The target was a bacterial HEPN domain-containing protein.

Target sequence: MTSPLENLAGSSGPLSAEPPDKKEVAGLLRSGLARLADAHSDALSLESRFDLAYNAAHALSLAALRRAGYRARHRYIVFQVLPHTLGLGPEVWRVLAKAHDLRNLAEYEGHVEVDRRLVNDVIAACERVSDALER

Starting nanobody, numbered sequentially along the chain: DVQLVESGGGLVQAGGSLRLSCAASGFTFSDYSMYWGRQAPGKGREWVSGILDSESSTAYASSVKGRFTISRDNAKNTLYLQMNNLKPEDTALYYCARRDYTPGSPTSSYWGQGTQVTVSS

Predicted structure:
């Protein structure tokens, strides 16, 4: 039986198989946790907190994928594979996928109007990823 | 079946305004983030604006910021794009899109057929 991640690592798929690198994973964890801590600062604008929380979630989700022995070919996939890397449900991965799309739309100096609920949801989703990684 | 039907396009002089609509059916509209994209002649498709299912979170490409406003009416299953101060470079076929988030798969989009906007100088 082929795992869901193994199925995605086919020749044209969004993943490629690559053994874990413990130093890379540790670096991603440290970077992601630092950004997550900063995202809690009420002194920052909602847009800044959104950027920090999104990048934290991306680093931590990538750490989970790399620990599982896969590399993402595209930045967007790390959130959509969270059910398979960490067993996380749509209350986590869908929130992060939406955040990714909003960020990408605005990436080229676009205007992003995010509300506090979205920022809090991304932070909460990121904390779920962090907790799952510690198991 | 998912259907997205755009309307409200037309020919307008530079500086003018248009309001595009997208009628959605075949899915629970309020559960999805909705987007406008456009494709100018001889160019690839580009994203213009997006609005999350929470209505308050919006995003705009820098080229339309301050001129275009995205909105949605979840009771009418309709997405809108108010376009003000139109410029010739806004000439394009405008599409509404629903983004689909599927575990283990790349995010994909359902696109409508598009509505033509032509801005004359």
């Amino acid at each position: 039986m082929t795992s869901p991640l193994e199925n995605l690592a086919g020749s044209s798929g969004p993943l490629s198989a690559e053994p874990p690198d413990k130093k890379e994973v540790a670096g991603l964890l440290r970077s992601g946790l630092a950004r997550l801590a900063d995202a809690h600062s009420d002194a920052l604008s909602l847009e800044s907190r959104f950027d920090l929380a999104y990048n934290a979630a991306h680093a931590l989700s990538l750490a989970a994928l790399r620990r599982a022995g896969y590399r993402a070919r595209h930045r967007y996939i790390v959130f959509q594979v969270l059910p398979h890397t960490l067993g996380l449900g749509p209350e986590v991965w869908r929130v992060l996928a939406k955040a990714h799309d909003l960020r990408n739309l605005a990436e080229y100096e676009g205007h992003v109007e995010v509300d506090r609920r979205l920022v809090n949801d991304v932070i909460a989703a990121c904390e779920r990823v962090s907790d799952a990684l510690e198991r | 079946d998912v259907q997205l039907v755009e309307s409200g396009g037309g020919l307008v002089q530079a500086g003018g305004s248009l309001r595009l609509s997208c009628a959605a059916s075949g899915f629970t509209f309020s559960d999805y983030s909705m987007y406008w994209g456009r494709q100018a002649p001889g160019k690839g498709r580009e994203w213009v604006s997006g609005i999350l299912d929470s209505e308050s979170s919006t995003a705009y490409a820098s080229s339309v910021k301050g001129r275009f406003t995205i909105s949605r009416d979840n009771a009418k299953n309709t997405l809108y794009l108010q376009m003000n101060n139109l410029k010739p470079e806004d000439t394009a076929l405008y599409y509404c899109a629903r983004r689909d988030y599927t575990p283990g798969s790349p995010t994909s989009s359902y696109w409508g057929q598009g509505t033509q906007v032509t801005v004359s100088s």

All structures and verdicts here came from calculations on predicted interfaces, not from measurements of structure or affinity.

## Design 1: Y101H

Y101H altered a CDR3 tyrosine that lay against target W93, A97, K98 and D101 and hydrogen-bonded to D101. The mutant was a poorer predicted binder than the starting design, which was retained. It had no reliable modelled pose, perhaps because the smaller histidine ring could not both cover this helical surface and reach the aspartate.

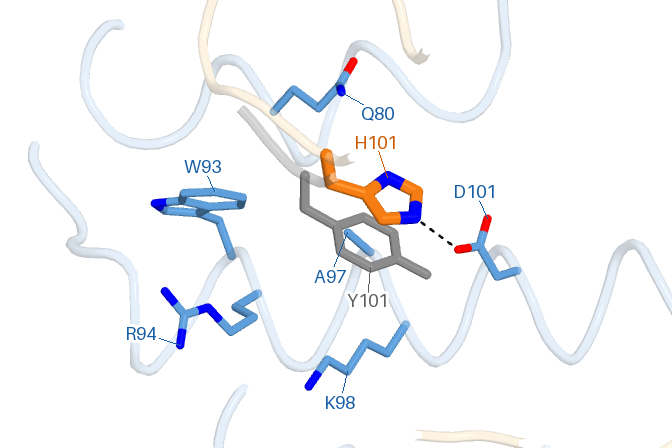
Y101H beside target W93, A97, K98 and D101, with the old side chain gray, the new one orange and target residues blue. Here and below, any dashes link polar atoms that lie close in one sampled model; some don't hold up in repeat predictions, and the text doesn't count them.

## Design 2: R99H

In CDR3, R99H replaced an arginine that formed a salt bridge with target D101. The calculation disfavored the mutation, and it was dropped. New contacts could not be assigned with confidence, but histidine, shorter and mostly neutral, was probably a poor substitute in an ion pair.

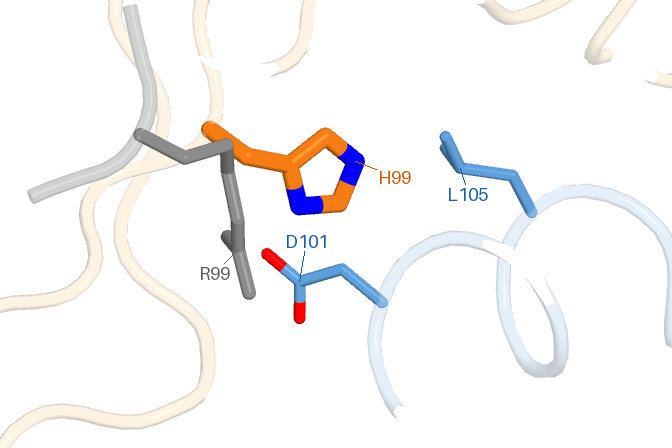
R99H with target D101 and L105.

## Design 3: D53W

D53W put tryptophan in place of a CDR2 aspartate salt-bridged to target K98. This design was inferior by the score, so the starting sequence stayed. The binder's placement was uncertain; loss of the charge facing the lysine and the bulk of the indole were both plausible causes.

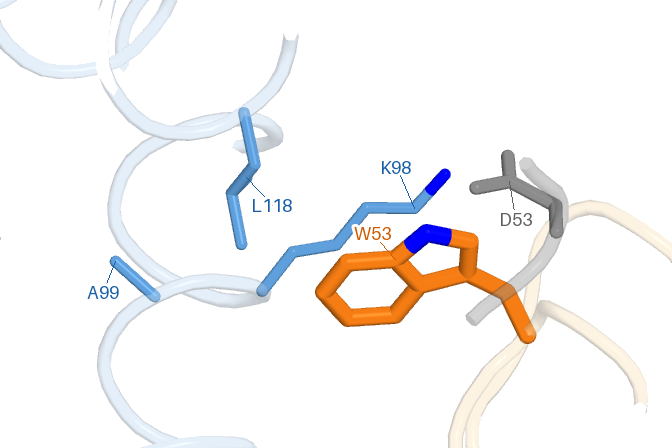
D53W with target K98, A99 and L118.

## Design 4: Y101R

Y101R exchanged the binder tyrosine spanning target W93, A97, K98 and D101 for arginine. The change was predicted to destabilize the complex and was not kept. No dependable pose emerged. Although arginine could in principle pair with target D101, it lacked the aromatic ring and may have been repelled by K98.

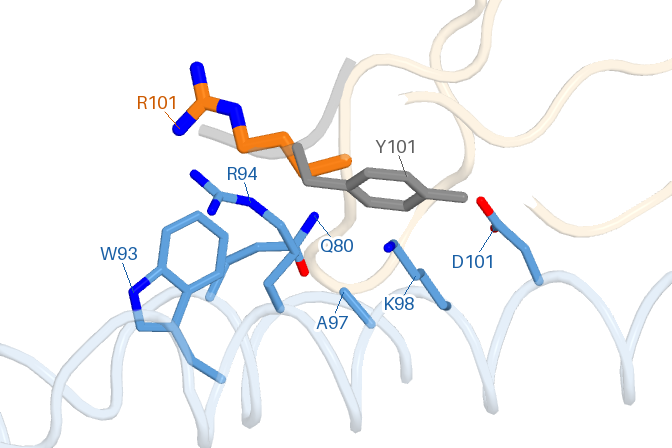
Y101R laid onto the earlier design's pose, with target W93, R94, K98 and D101.

## Design 5: G50Y

G50Y added a large ring at a CDR2 glycine that only grazed target L105. The result was a poorer predicted binder, and glycine remained. The model did not settle on a binding geometry. Since binder Y35, W47 and A59 already gathered around that leucine, there may have been no room for tyrosine.

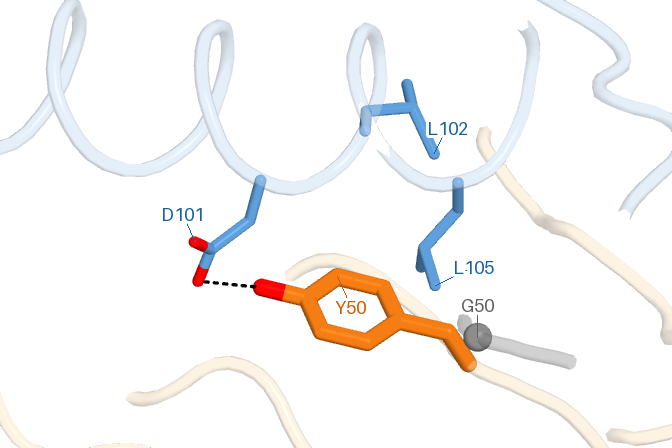
G50Y with target D101, L102 and L105.

## Design 6: S56D

S56D changed a CDR2 serine that rested against target D115 and hydrogen-bonded to it. Relative to the starting design, it was disfavored by the calculation and set aside. Its contacts were unresolved, but replacing a hydrogen-bond donor with a carboxylate probably brought like charges together.

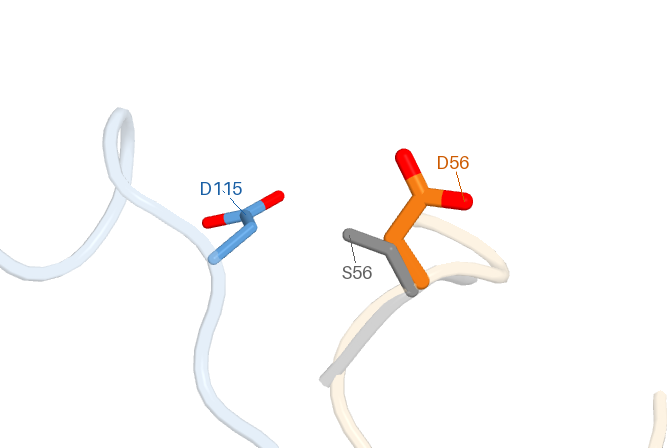
S56D superimposed on the earlier design's pose, next to target D115.

## Design 7: L52F

L52F enlarged a CDR2 leucine nestled against target L102 and L118. Phenylalanine was inferior by the score, leaving the starting sequence as the best design so far. With no trustworthy pose, the reason could only be inferred: the rigid ring preserved hydrophobicity but may have fitted the two target leucines less well.

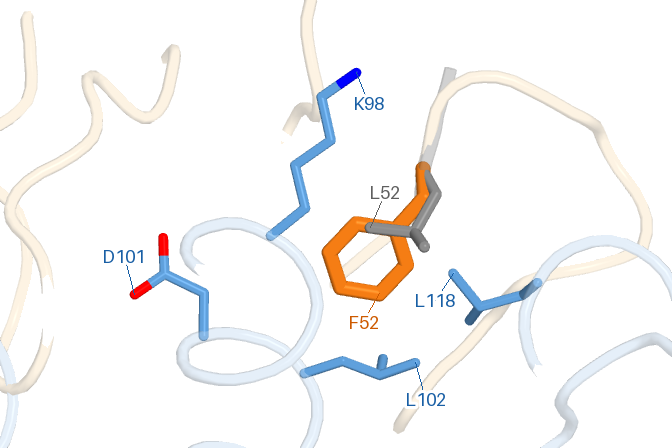
L52F laid onto the earlier design's pose, with target K98, L102 and L118.

## Design 8: S54G

S54G removed a CDR2 side chain that made only glancing contact with target D115 and R117. The mutant was a better predicted binder and became the best design so far.

The glycine itself merely brushed target R117, but nearby bonds shifted. Binder S57 gained a hydrogen bond to the backbone of target D115, while the S56 side chain lost its bond to that residue. Glycine permits backbone angles that are unfavorable for serine, and may have let the loop settle more comfortably.

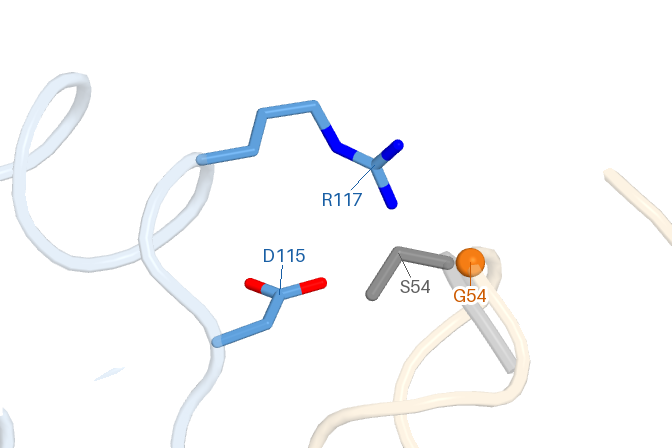
S54G with target D115 and R117.

## Design 9: Y101E

With S54G in place, Y101E replaced the binder tyrosine, which now contacted target R94 as well as W93, A97, K98 and D101, and still hydrogen-bonded to D101. The mutation was predicted to destabilize the complex greatly and was discarded. No credible pose was obtained. Despite the basic residues nearby, glutamate probably sacrificed the ring's packing and set a negative charge near target D101.

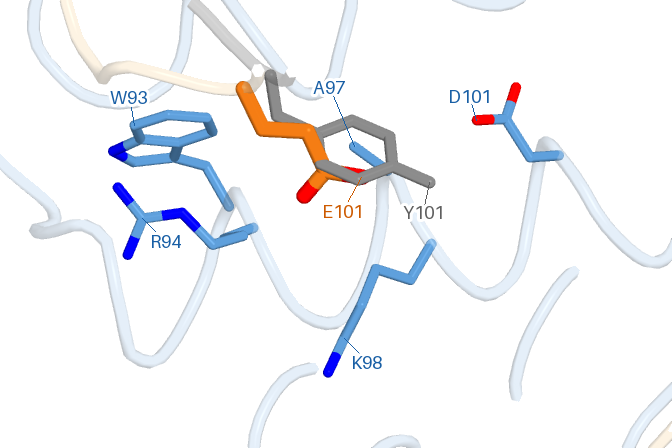
Y101E superimposed on the earlier design's pose, with target W93, R94, K98 and D101.

## Design 10: T102G

T102G stripped the side chain from a CDR3 threonine in light contact with target Q80 and W93. The calculation strongly disfavored it against the S54G design, so threonine stayed. The mutant could not be placed reliably, and the sparse original contacts did not explain so large an effect. The branched threonine may have helped hold CDR3 in shape.

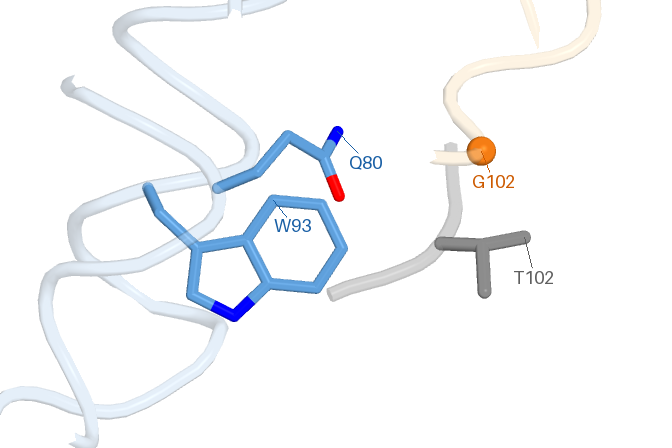
T102G with target Q80 and W93.

## Design 11: Y101H with S54G

Y101H was next made in the S54G design, removing the tyrosine that covered target W93, R94, A97 and K98 and bonded to D101. It gave a far poorer predicted binder than the best design so far and was not retained. The pose was again uncertain. Aromatic character alone seemed insufficient without tyrosine's size and hydroxyl.

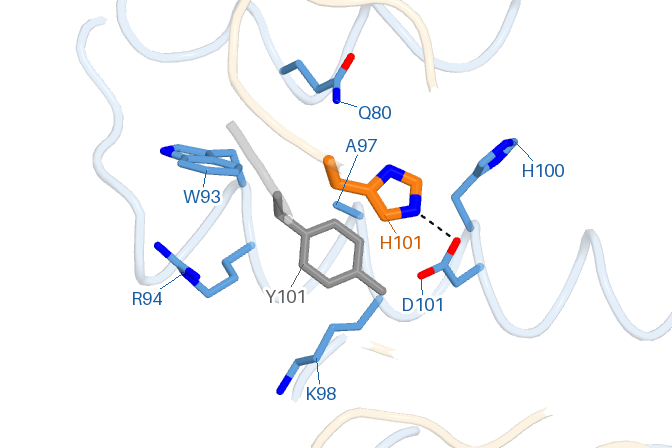
Y101H with target W93, R94, A97, K98 and D101.

## Design 12: G50S

G50S introduced a small polar side chain where the binder glycine lightly touched target L102 and L105. By the score it was far inferior to the S54G design, which was kept. No new contacts could be trusted. Together with G50Y, the result suggested that this position had no space for a side chain, or needed a backbone conformation suited to glycine.

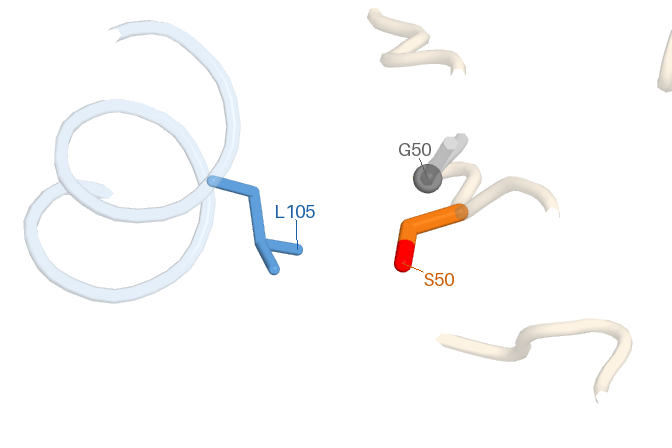
G50S beside target L105.

## Design 13: Y101N

Y101N substituted a short amide for the binder ring lying across target W93, R94, A97, K98 and D101. It was heavily disfavored by the calculation and went no further. The binding geometry remained unresolved. Histidine, arginine, glutamate and asparagine can all form hydrogen bonds, so their shared shortcoming was probably the loss of a broad ring that also positioned a hydroxyl at target D101.

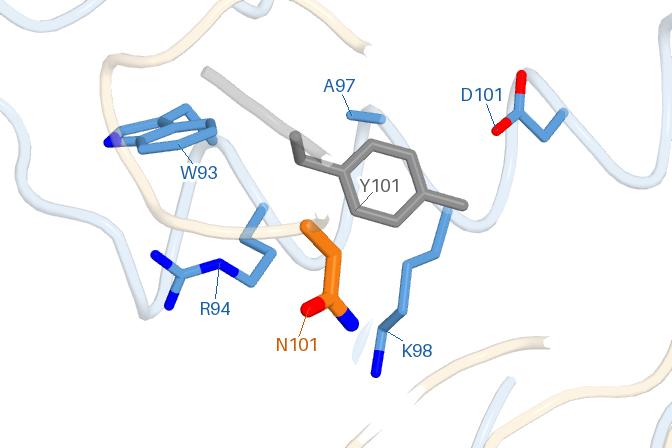
Y101N laid onto the earlier design's pose, with target W93, A97, K98 and D101.

## Design 14: T107P

T107P replaced a CDR3 threonine that hydrogen-bonded to target Q80. The mutation was predicted to stabilize the complex greatly, and it joined S54G in the best design so far.

Proline gave up that hydrogen bond and leaned against target Y76. Elsewhere, binder P103 gained contact with target P83, binder Y35 hydrogen-bonded to the backbone of target L102, and the backbone of binder D31 bonded to target K98. Proline rings pair well with aromatic side chains, and a second proline after binder P106 may also have stiffened the loop in a shape that seated the wider interface.

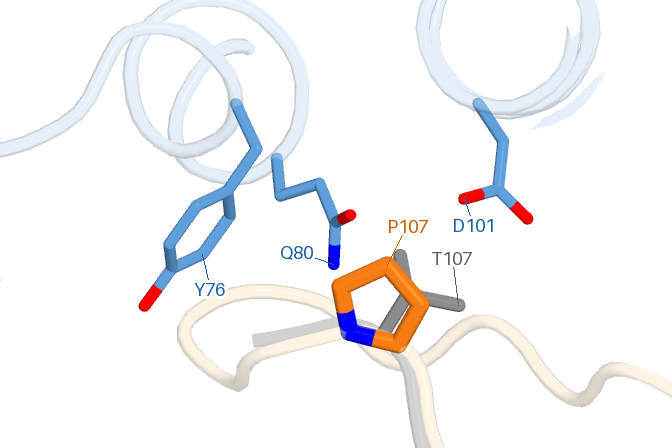
T107P with target Y76, Q80 and D101.

## Design 15: E55T

E55T changed a CDR2 glutamate that had no persistent contact with the target. The resulting design was superior by the score to the S54G and T107P double mutant, and the mutation was kept.

The threonine lay against target R117 and L118. Binder L52 gained contact with target K98, binder D53 added a salt bridge to target R94, and the backbone hydrogen bond of binder D31 moved from target K98 to R94. The compact, neutral side chain probably packed more readily, and may have relieved repulsion from target D115 and D121.

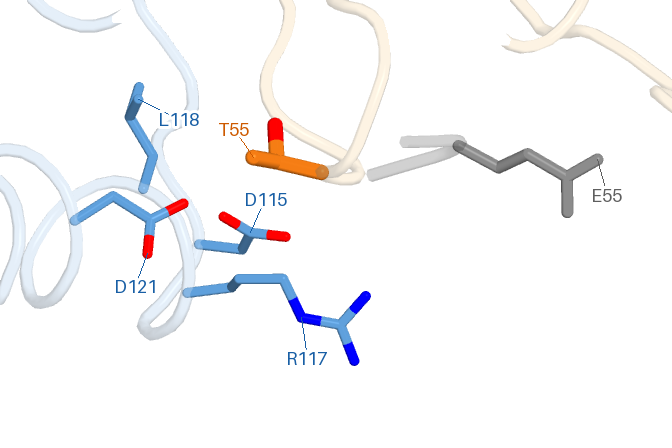
E55T with the old binder laid onto the new pose, beside target D115, R117, L118 and D121.

## What the predictions favored

The best design overall carried S54G, E55T and T107P. It was a far better predicted binder than the starting design, and its interface was modelled with confidence.

Final sequence: DVQLVESGGGLVQAGGSLRLSCAASGFTFSDYSMYWGRQAPGKGREWVSGILDGTSSTAYASSVKGRFTISRDNAKNTLYLQMNNLKPEDTALYYCARRDYTPGSPPSSYWGQGTQVTVSS

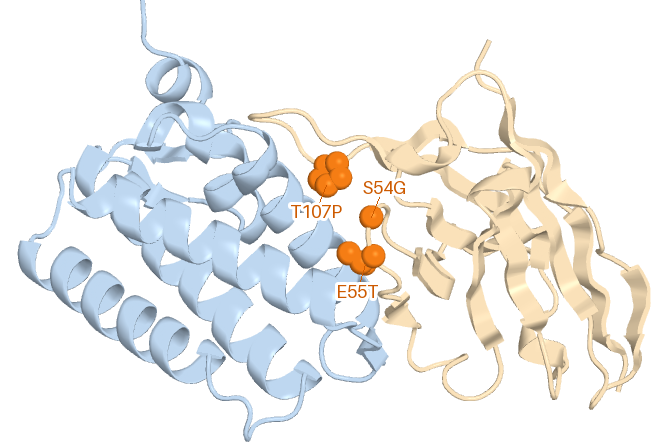
The whole final complex, with the target pale blue, the binder pale orange and the side chains that differ from the start as orange spheres.

Along the target helix from W93 to L105, the predictions favored tyrosine at binder position 101, flanked by complementary charges: binder R99 for target D101, and binder D53 for target R94 and K98. Binder L52 met target L102 and L118, while binder Y35, W47 and A59 surrounded target L105. Backbone hydrogen bonds joined binder T58 and Y60 to target strand residues E113 and H111, and CDR3 to target Q80, although the strand pairing was never tested by mutation.

The predicted gains came from around this core: glycine at binder position 54, a compact neutral threonine at 55, and proline at 107 against target Y76. Flexibility appeared useful only locally, since glycine was favored at binder position 54 but strongly disfavored at 102. The calculations argued against smaller or charged replacements for binder Y101, removing the charge of R99 or D53, enlarging L52 to phenylalanine, adding a side chain at G50, or placing an acid at position 56 opposite target D115.